A minibinder against a HAMP domain-containing histidine kinase from Myxococcaceae

Target sequence, possibly a single domain of the kinase: MNAVGGTQASEQRQAPVHGRATGLMPVDSPDVLRVDVTEVVGGAVELLSATRRLRGVQVSLELPEDPVPANVSHRRLQQVLLLLLAHAADASNGQGVRVVVDSADDFGDLPPRFQVQVAGASLSARELQAVFLSPMLVGPLHRKLARARELTESMGGTLEVASSAVAGITVTVELPAPGMSSW

Starting binder sequence: DKYLLMFLLELGIEHIDTKYKGNPRKKKAALEEYGKLFEKYATDAQAKNMERVQKEINEVLAEYDEAIKEQEQ

Predicted structure:
């Protein structure tokens, strides 16, 4: 099935000539289907910070020491995180954005899970329901959540949104359980 | 990835349009600065993607120029 659009119109004729694959993922690398969620989170924050999308926004990261493996498309997970962080930055009103990644399950039985939390913001019941509509049917502020939900589901994951006046907006993403590594 | 820079640009343009609603001069200035930040991220491997990014930026700037003309006449 090669009708997904996003054609690599120029193919691979411009092979990268950079010889320094030394710990950062190349920007133009092939899509990777096994990732460390903590690295993808850090990379997304770094991309938005370098392009000043998070200017004036406090972002805190609560990442485990150990990698959190997930068997998902790097490109799709990156896009989910960019959408969620951009939404959070827009909604933050100077109260801050917090990203929490859960520690990996030692046996790979539990889904990898992370949250993006926005203090001091809220969504009405109508706005919460709109997250699950087509992105074309929601206003610009919440369209990013609907797009993130579609992308998350395309990876076999789930996206949930909760809102309260006290806690703010919490977006929870679960990805398919990675399973045990073989020995 | 050929879509990463365009995805970031899309997020940035949407932000500019919201932040400076009704002020196309500020939108234009902000987008010009945003384009300069993308240049710092370009690598040789992404030169073709930067061409697409710059084309889209120029198209949006033309829209802002038209809005400025309408507002200031």
């Amino acid at each position: 099935m090669n009708a997904v659009g996003g054609t690599q119109a120029s193919e691979q004729r411009q092979a990268p000539v950079h010889g320094r694959a030394t710990g950062l993922m190349p920007v133009d690398s092939p899509d990777v289907l096994r990732v460390d969620v903590t690295e993808v989170v850090g990379g997304a924050v770094e991309l938005l910070s370098a392009t000043r999308r998070l200017r004036g926004v406090q972002v805190s990261l609560e990442l485990p020491e150990d990698p959190v493996p997930a068997n998902v498309s790097h490109r799709r997970l990156q896009q989910v995180l960019l959408l969620l962080l951009a939404h959070a930055a827009d909604a933050s009103n100077g109260q801050g954005v917090r990203v929490v990644v859960d520690s990996a399950d030692d046996f790979g039985d539990l889904p990898p899970r992370f949250q993006v939390q926005v203090a001091g913001a809220s969504l009405s019941a109508r706005e919460l329901q709109a997250v699950f509509l087509s992105p074309m049917l929601v206003g610009p502020l919440h369209r990013k959540l609907a797009r993130a939900r579609e992308l998350t589901e395309s990876m076999g994951g789930t996206l949930e949104v909760a809102s309260s006046a006290v806690a703010g907006i919490t977006v929870t993403v679960e990805l398919p359980a990675p399973g045990m590594s073989s020995w | 990835d050929k879509y990463l820079l365009m995805f970031l640009l899309e997020l940035g343009i949407e932000h500019i349009d919201t932040k400076y609603k009704g002020n196309p001069r500020k939108k234009k200035a902000a987008l010009e600065e945003y384009g300069k930040l993308f240049e710092k991220y370009a690598t040789d491997a992404q030169a073709k993607n930067m061409e697409r990014v710059q084309k889209e930026i120029n198209e949006v700037l033309a829209e802002y120029d038209e809005a400025i003309k309408e507002q200031e006449q």

The site was a mostly helical surface with a nonpolar centre and a basic rim. The binder's first helix laid L4, F7, L8 and L11 across target residues L47, Q79, L82, L83 and A86. Its second helix brought Y34, L37, F38 and Y41 against target A50, T51 and R52. At the rim, binder D1, E10 and E14 formed salt bridges with target R75, R147 and K144, respectively.

All structures and effects described here were computed, and none was confirmed by experiment. Each mutant was made from, and compared with, the best design so far, called the reference.

1. L11→F enlarged a leucine in the binder's first helix that rested on target L82 and A86. In predicted binding, the variant was impaired. The mutant could not be placed on the target with confidence, so crowding by the larger ring is only a possible explanation.

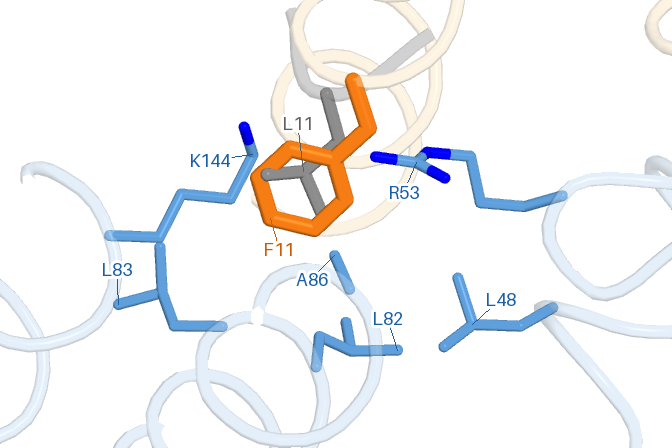
L11→F, with the old side chain in gray, the new one in orange and target residues, including L82, L83 and A86, in blue. Throughout, dashed lines are the polar contacts of just the one model drawn; the description keeps to bonds found in a majority of the models.

2. Y3→R put a positive charge in the binder's N-terminal loop, where the tyrosine had no steady partner on the target. Predicted affinity turned out about the same. The pose shifted, and the arginine lay against target R75, while binder L4 gained target Q78 and binder Q46 lost target V27. Added packing may have offset the repulsion between the two arginines.

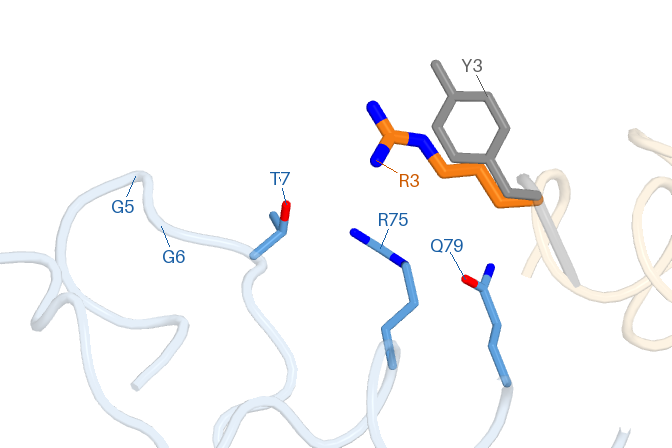
Y3→R, shown with target R75 and Q79.

3. F7→Y added a hydroxyl to a first-helix ring that sat against target Q79, L82 and L83. Introduced into the binder, it compromised the computed affinity. No reliable pose emerged, but a hydroxyl is costly to bury without a hydrogen-bond partner, and this leucine-rich patch may have offered none.

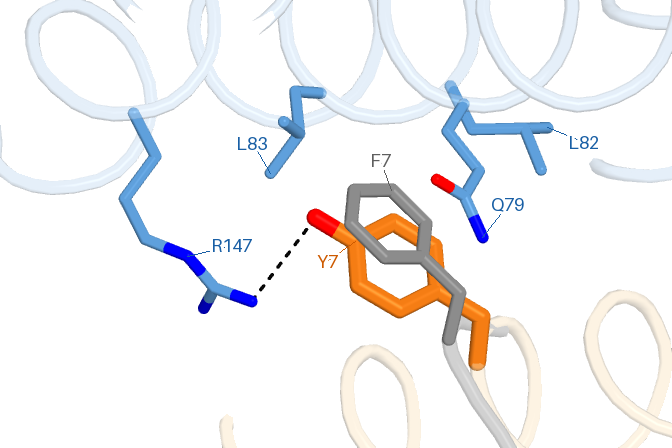
F7→Y, shown with target Q79, L82, L83 and R147.

4. D1→H replaced the binder's first residue, which formed a salt bridge with target R75 and hydrogen-bonded through its backbone to target V27 and D28. The mutation was predicted to be a wash. In a shifted pose, the histidine only grazed target R75. The original bonds apparently added little, as is common for exposed polar contacts at a chain end.

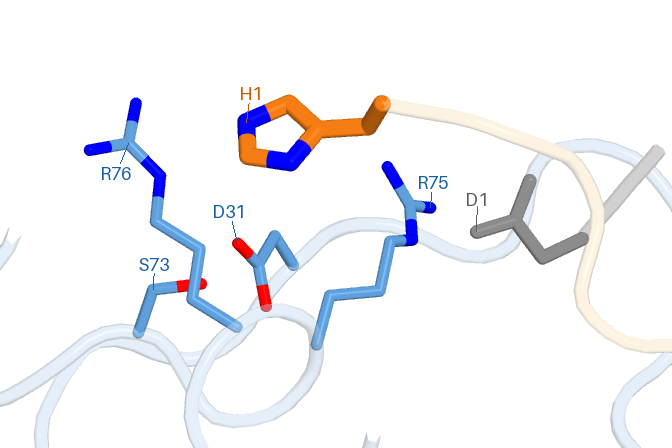
D1→H, with the old binder laid onto the new pose, beside target D31, S73, R75 and R76.

5. N49→H altered a residue in the binder's third helix that just brushed target D28. Its effect was essentially to leave modelled binding as it was. The histidine found no lasting contact, although binder L4 picked up target Q78. Little was probably at stake in so faint a contact.

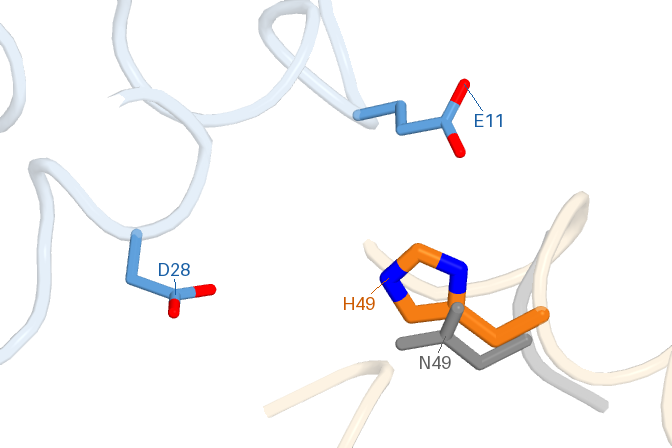
N49→H, shown with target E11 and D28.

6. L11→A cut the binder leucine lying on target L82 and A86 back to a methyl group. This pushed predicted binding sharply downward. The pose was too uncertain to read, but alanine presumably could not reach the nonpolar surface that leucine had covered.

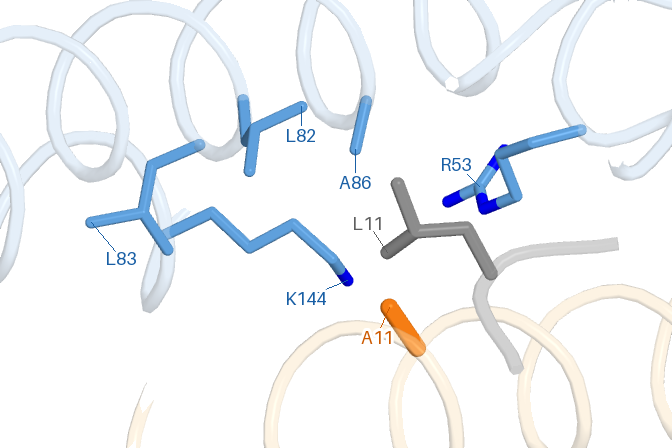
L11→A, shown with target L82, L83 and A86.

7. E10→K reversed the charge of the first-helix glutamate paired with target R147. In computed binding, the variant was essentially unchanged. The lysine made no stable contact, and binder L11 gained packing against target K144. Either the salt bridge was worth little or the new packing made up for it.

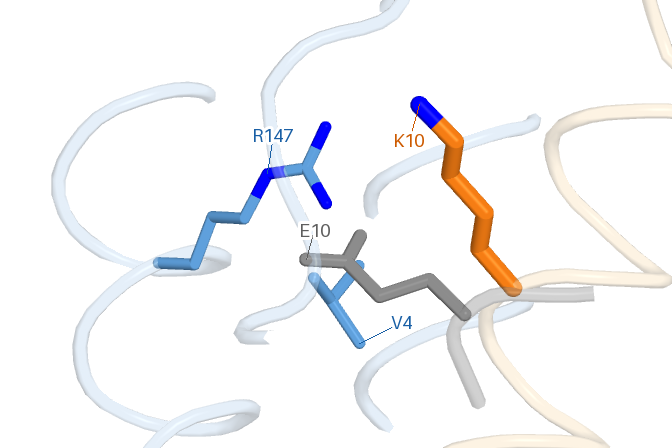
E10→K, shown with target V4 and R147.

8. Y41→I exchanged a second-helix tyrosine, which leaned on target A50, for a branched aliphatic residue. Predicted affinity turned out much higher, and the mutant became the reference. The isoleucine settled on target T51 as the pose shifted. Binder L8 gained target L47 and T51, and binder L4 gained target Q78, while binder Q46 left target V27. The more compact side chain probably let both helices seat better.

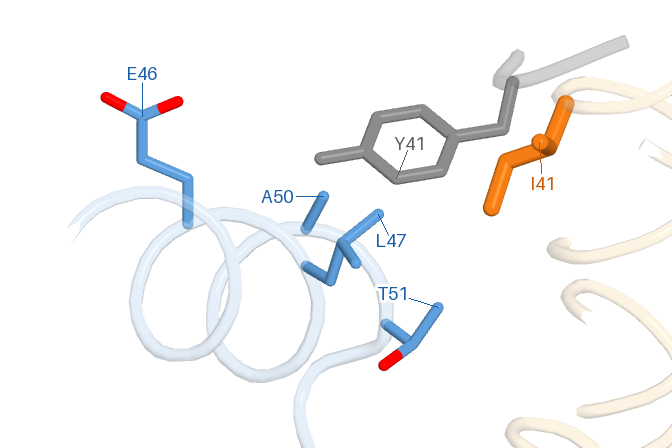
Y41→I, shown with target E46, L47, A50 and T51.

9. L11→D placed a charge where the binder's leucine touched target L82 and A86 and made a backbone hydrogen bond to target R53. The resulting affinity was predicted to be compromised. In an altered pose, the aspartate formed salt bridges with target R53 and K144, but binder L8 and F38 came away from target T51. The ion pairs apparently did not repay the lost nonpolar packing.

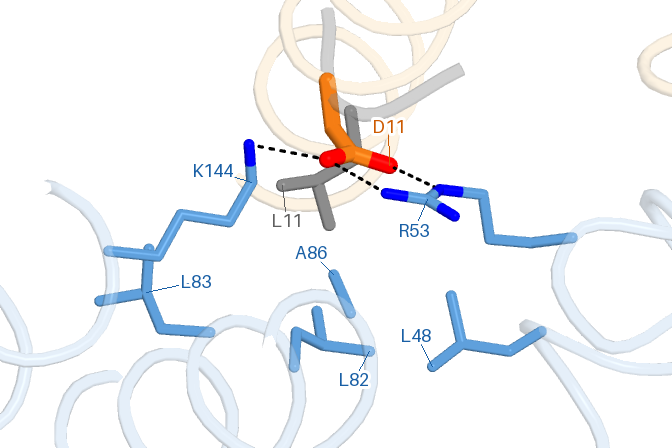
L11→D, shown with target R53, L82, A86 and K144.

10. Y34→Q replaced a second-helix tyrosine that hydrogen-bonded to the backbone of target T51. By prediction, the exchange made little difference. Glutamine kept that bond, although the pose moved and binder L11 lost target A86. The amide seemed an adequate substitute for the phenol in this setting.

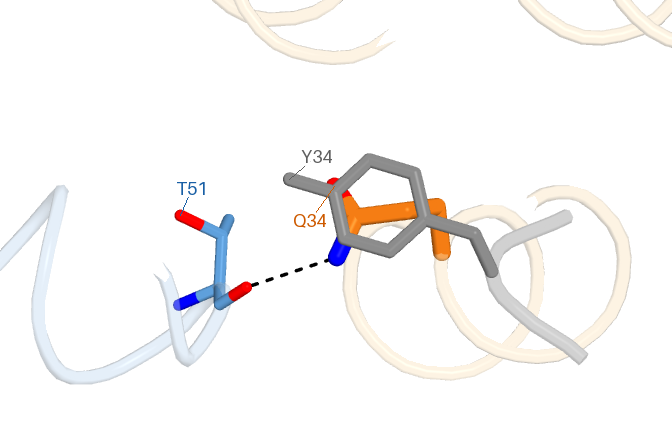
Y34→Q, shown with target T51.

11. N49→Q lengthened by one methylene a third-helix residue that had no steady target contact in the reference. Its effect was to boost predicted binding, and it was carried forward. The glutamine also stayed clear of the target, but the pose shifted. Binder E14 paired with target R143, binder Y34 leaned on target T51, and binder K40 approached the like charge of target R52. Binder L8 lost target L47 and T51, and binder L11 lost its bond to target R53. These mixed changes did not clearly explain the gain.

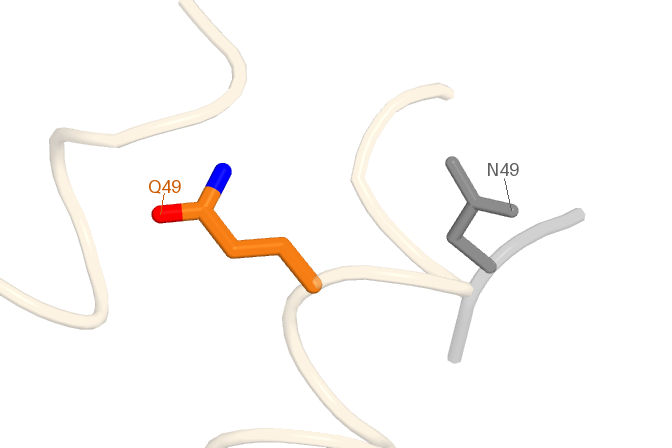
N49→Q, with the old binder laid onto the new pose and no target residue near enough to draw.

12. I41→V removed one carbon from the binder isoleucine, which now lightly touched target A50 and T51. This drove modelled binding steeply downward. Valine brushed the same two residues in a shifted pose, and binder E33 gained a salt bridge with target R52. The contacts did not account for so large a loss, though isoleucine's extra reach may have helped to position the second helix.

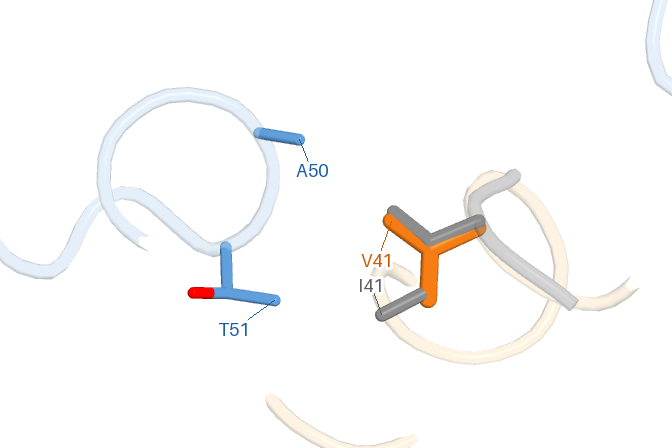
I41→V, with the old binder laid onto the new pose, beside target A50 and T51.

13. F7→P substituted proline for the binder ring that covered target Q79, L82 and L83. In predicted binding, the variant was severely impaired. The binder moved so that the proline met target R75, binder L4 traded target L47 for R75, and binder E10 lost target R147. Proline removed a broad nonpolar surface and, lacking a backbone amide hydrogen, probably disturbed the first helix as well.

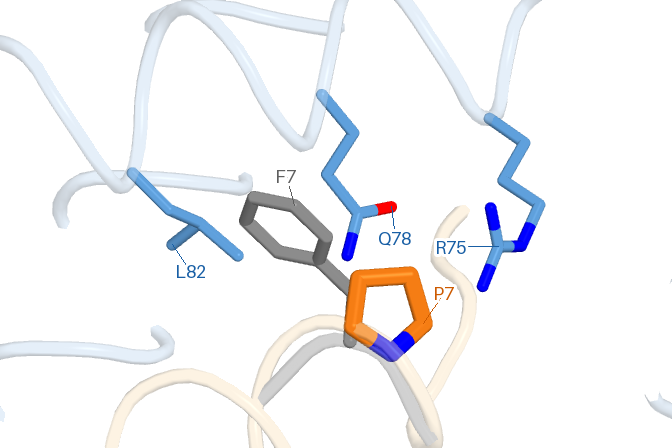
F7→P, with the old binder laid onto the new pose, beside target R75, Q78 and L82.

14. F38→L changed a second-helix phenylalanine that no longer touched the target consistently. Computed affinity came out higher, and this mutant became the reference. The leucine just reached target T51. Binder E33 formed a salt bridge with target R52, while binder K40 moved away from that arginine. The benefit may have come from a better-settled helix and more suitable neighbouring charges, since direct contact was slight.

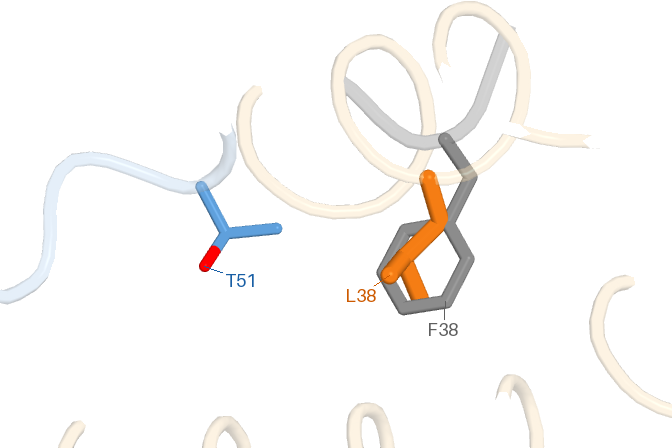
F38→L, shown with target T51.

15. Y34→F took the hydroxyl off the binder tyrosine, which now lay against target T51. Introduced into the reference, it conserved the predicted affinity. Phenylalanine kept the same contact, suggesting that the hydroxyl was dispensable when the ring supplied the packing.

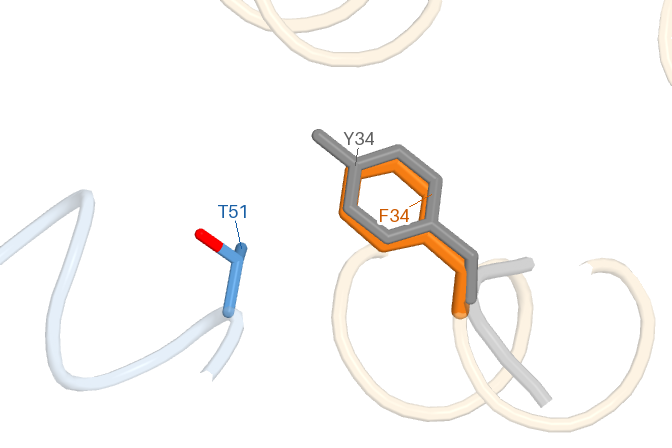
Y34→F, shown with target T51.

16. Y34→H put a smaller, more polar ring in place of that same tyrosine on target T51. It was predicted to be a major setback. Histidine still lay on target T51, the pose shifted, and binder I41 gained packing on target A50. The contacts left the loss unexplained, and polarity alone was an unlikely cause, because glutamine had been tolerated in an earlier reference.

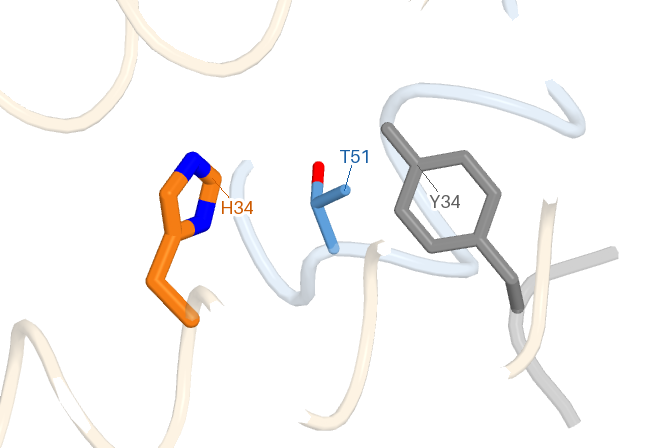
Y34→H, with the old binder laid onto the new pose, beside target T51.

17. I13→L swapped isomers at a first-helix position with no regular target contact. It left expected binding much as it was. The leucine likewise stayed off the target, although binder L11 regained target A86. A conservative change outside the interface presumably had little to disturb.

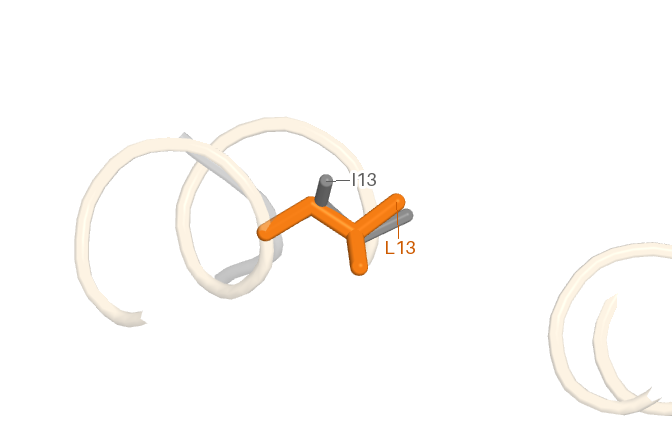
I13→L, with no target residue near enough to draw.

18. L11→F was made in the current reference, where the leucine rested on target L82 and hydrogen-bonded through its backbone to target R53. It pushed predicted binding far downward. The ring reached target L82, L83, A86 and K144, but the pose shifted and the hydrogen bond disappeared. Phenylalanine probably touched more of the target at the cost of displacing the helix that carried it.

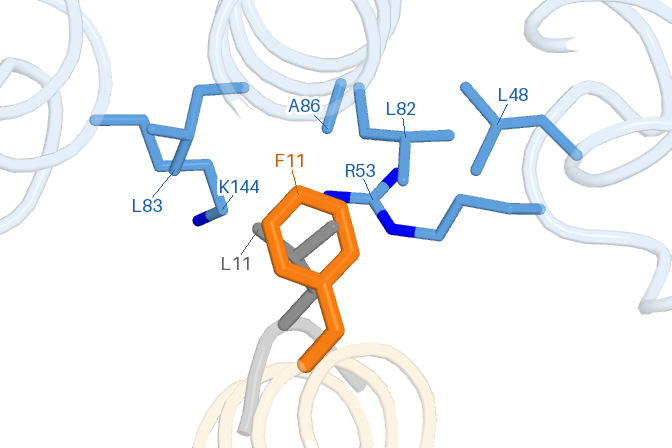
L11→F, shown with target R53, L82, L83, A86 and K144.

The best design overall was mutant 14, which carried F38→L/Y41→I/N49→Q and was predicted to bind far better than the starting binder, with a confidently modelled interface.

Final binder sequence: DKYLLMFLLELGIEHIDTKYKGNPRKKKAALEEYGKLLEKIATDAQAKQMERVQKEINEVLAEYDEAIKEQEQ

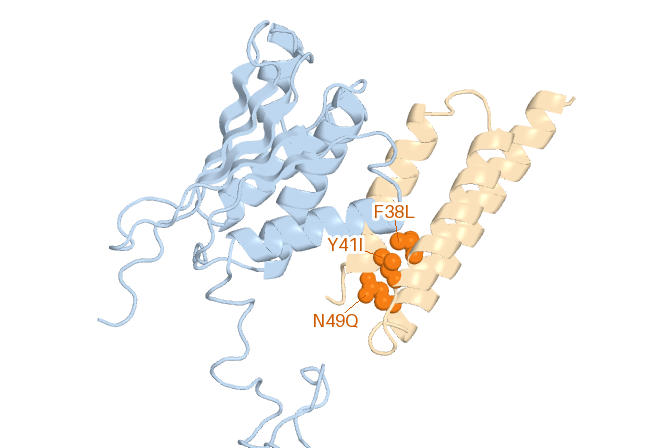
The final complex, with the target in pale blue, the binder in pale orange and the side chains changed by F38→L/Y41→I/N49→Q as orange spheres.

Taken together, the predictions favored a nonpolar face on the binder's first helix, with L4 on target L47 and with F7, L8 and L11 gathered around target L82. Fit mattered at both positions varied on this face. Binder position 7 preferred phenylalanine to tyrosine or proline, and position 11 preferred leucine to smaller, aromatic or acidic replacements, even when these made new contacts.

On the second helix, facing target A50, T51 and R52, the predictions favored medium-sized aliphatic side chains: leucine at binder position 38, and isoleucine rather than tyrosine or valine at 41. Position 34 accepted tyrosine, phenylalanine or glutamine, while histidine was the residue to avoid. Away from the interface, glutamine was preferred at binder position 49 for no evident reason. Changes of charge at binder positions 1, 3 and 10 made little predicted difference, suggesting that this target rewarded well-fitted nonpolar packing more than salt bridges to its basic rim.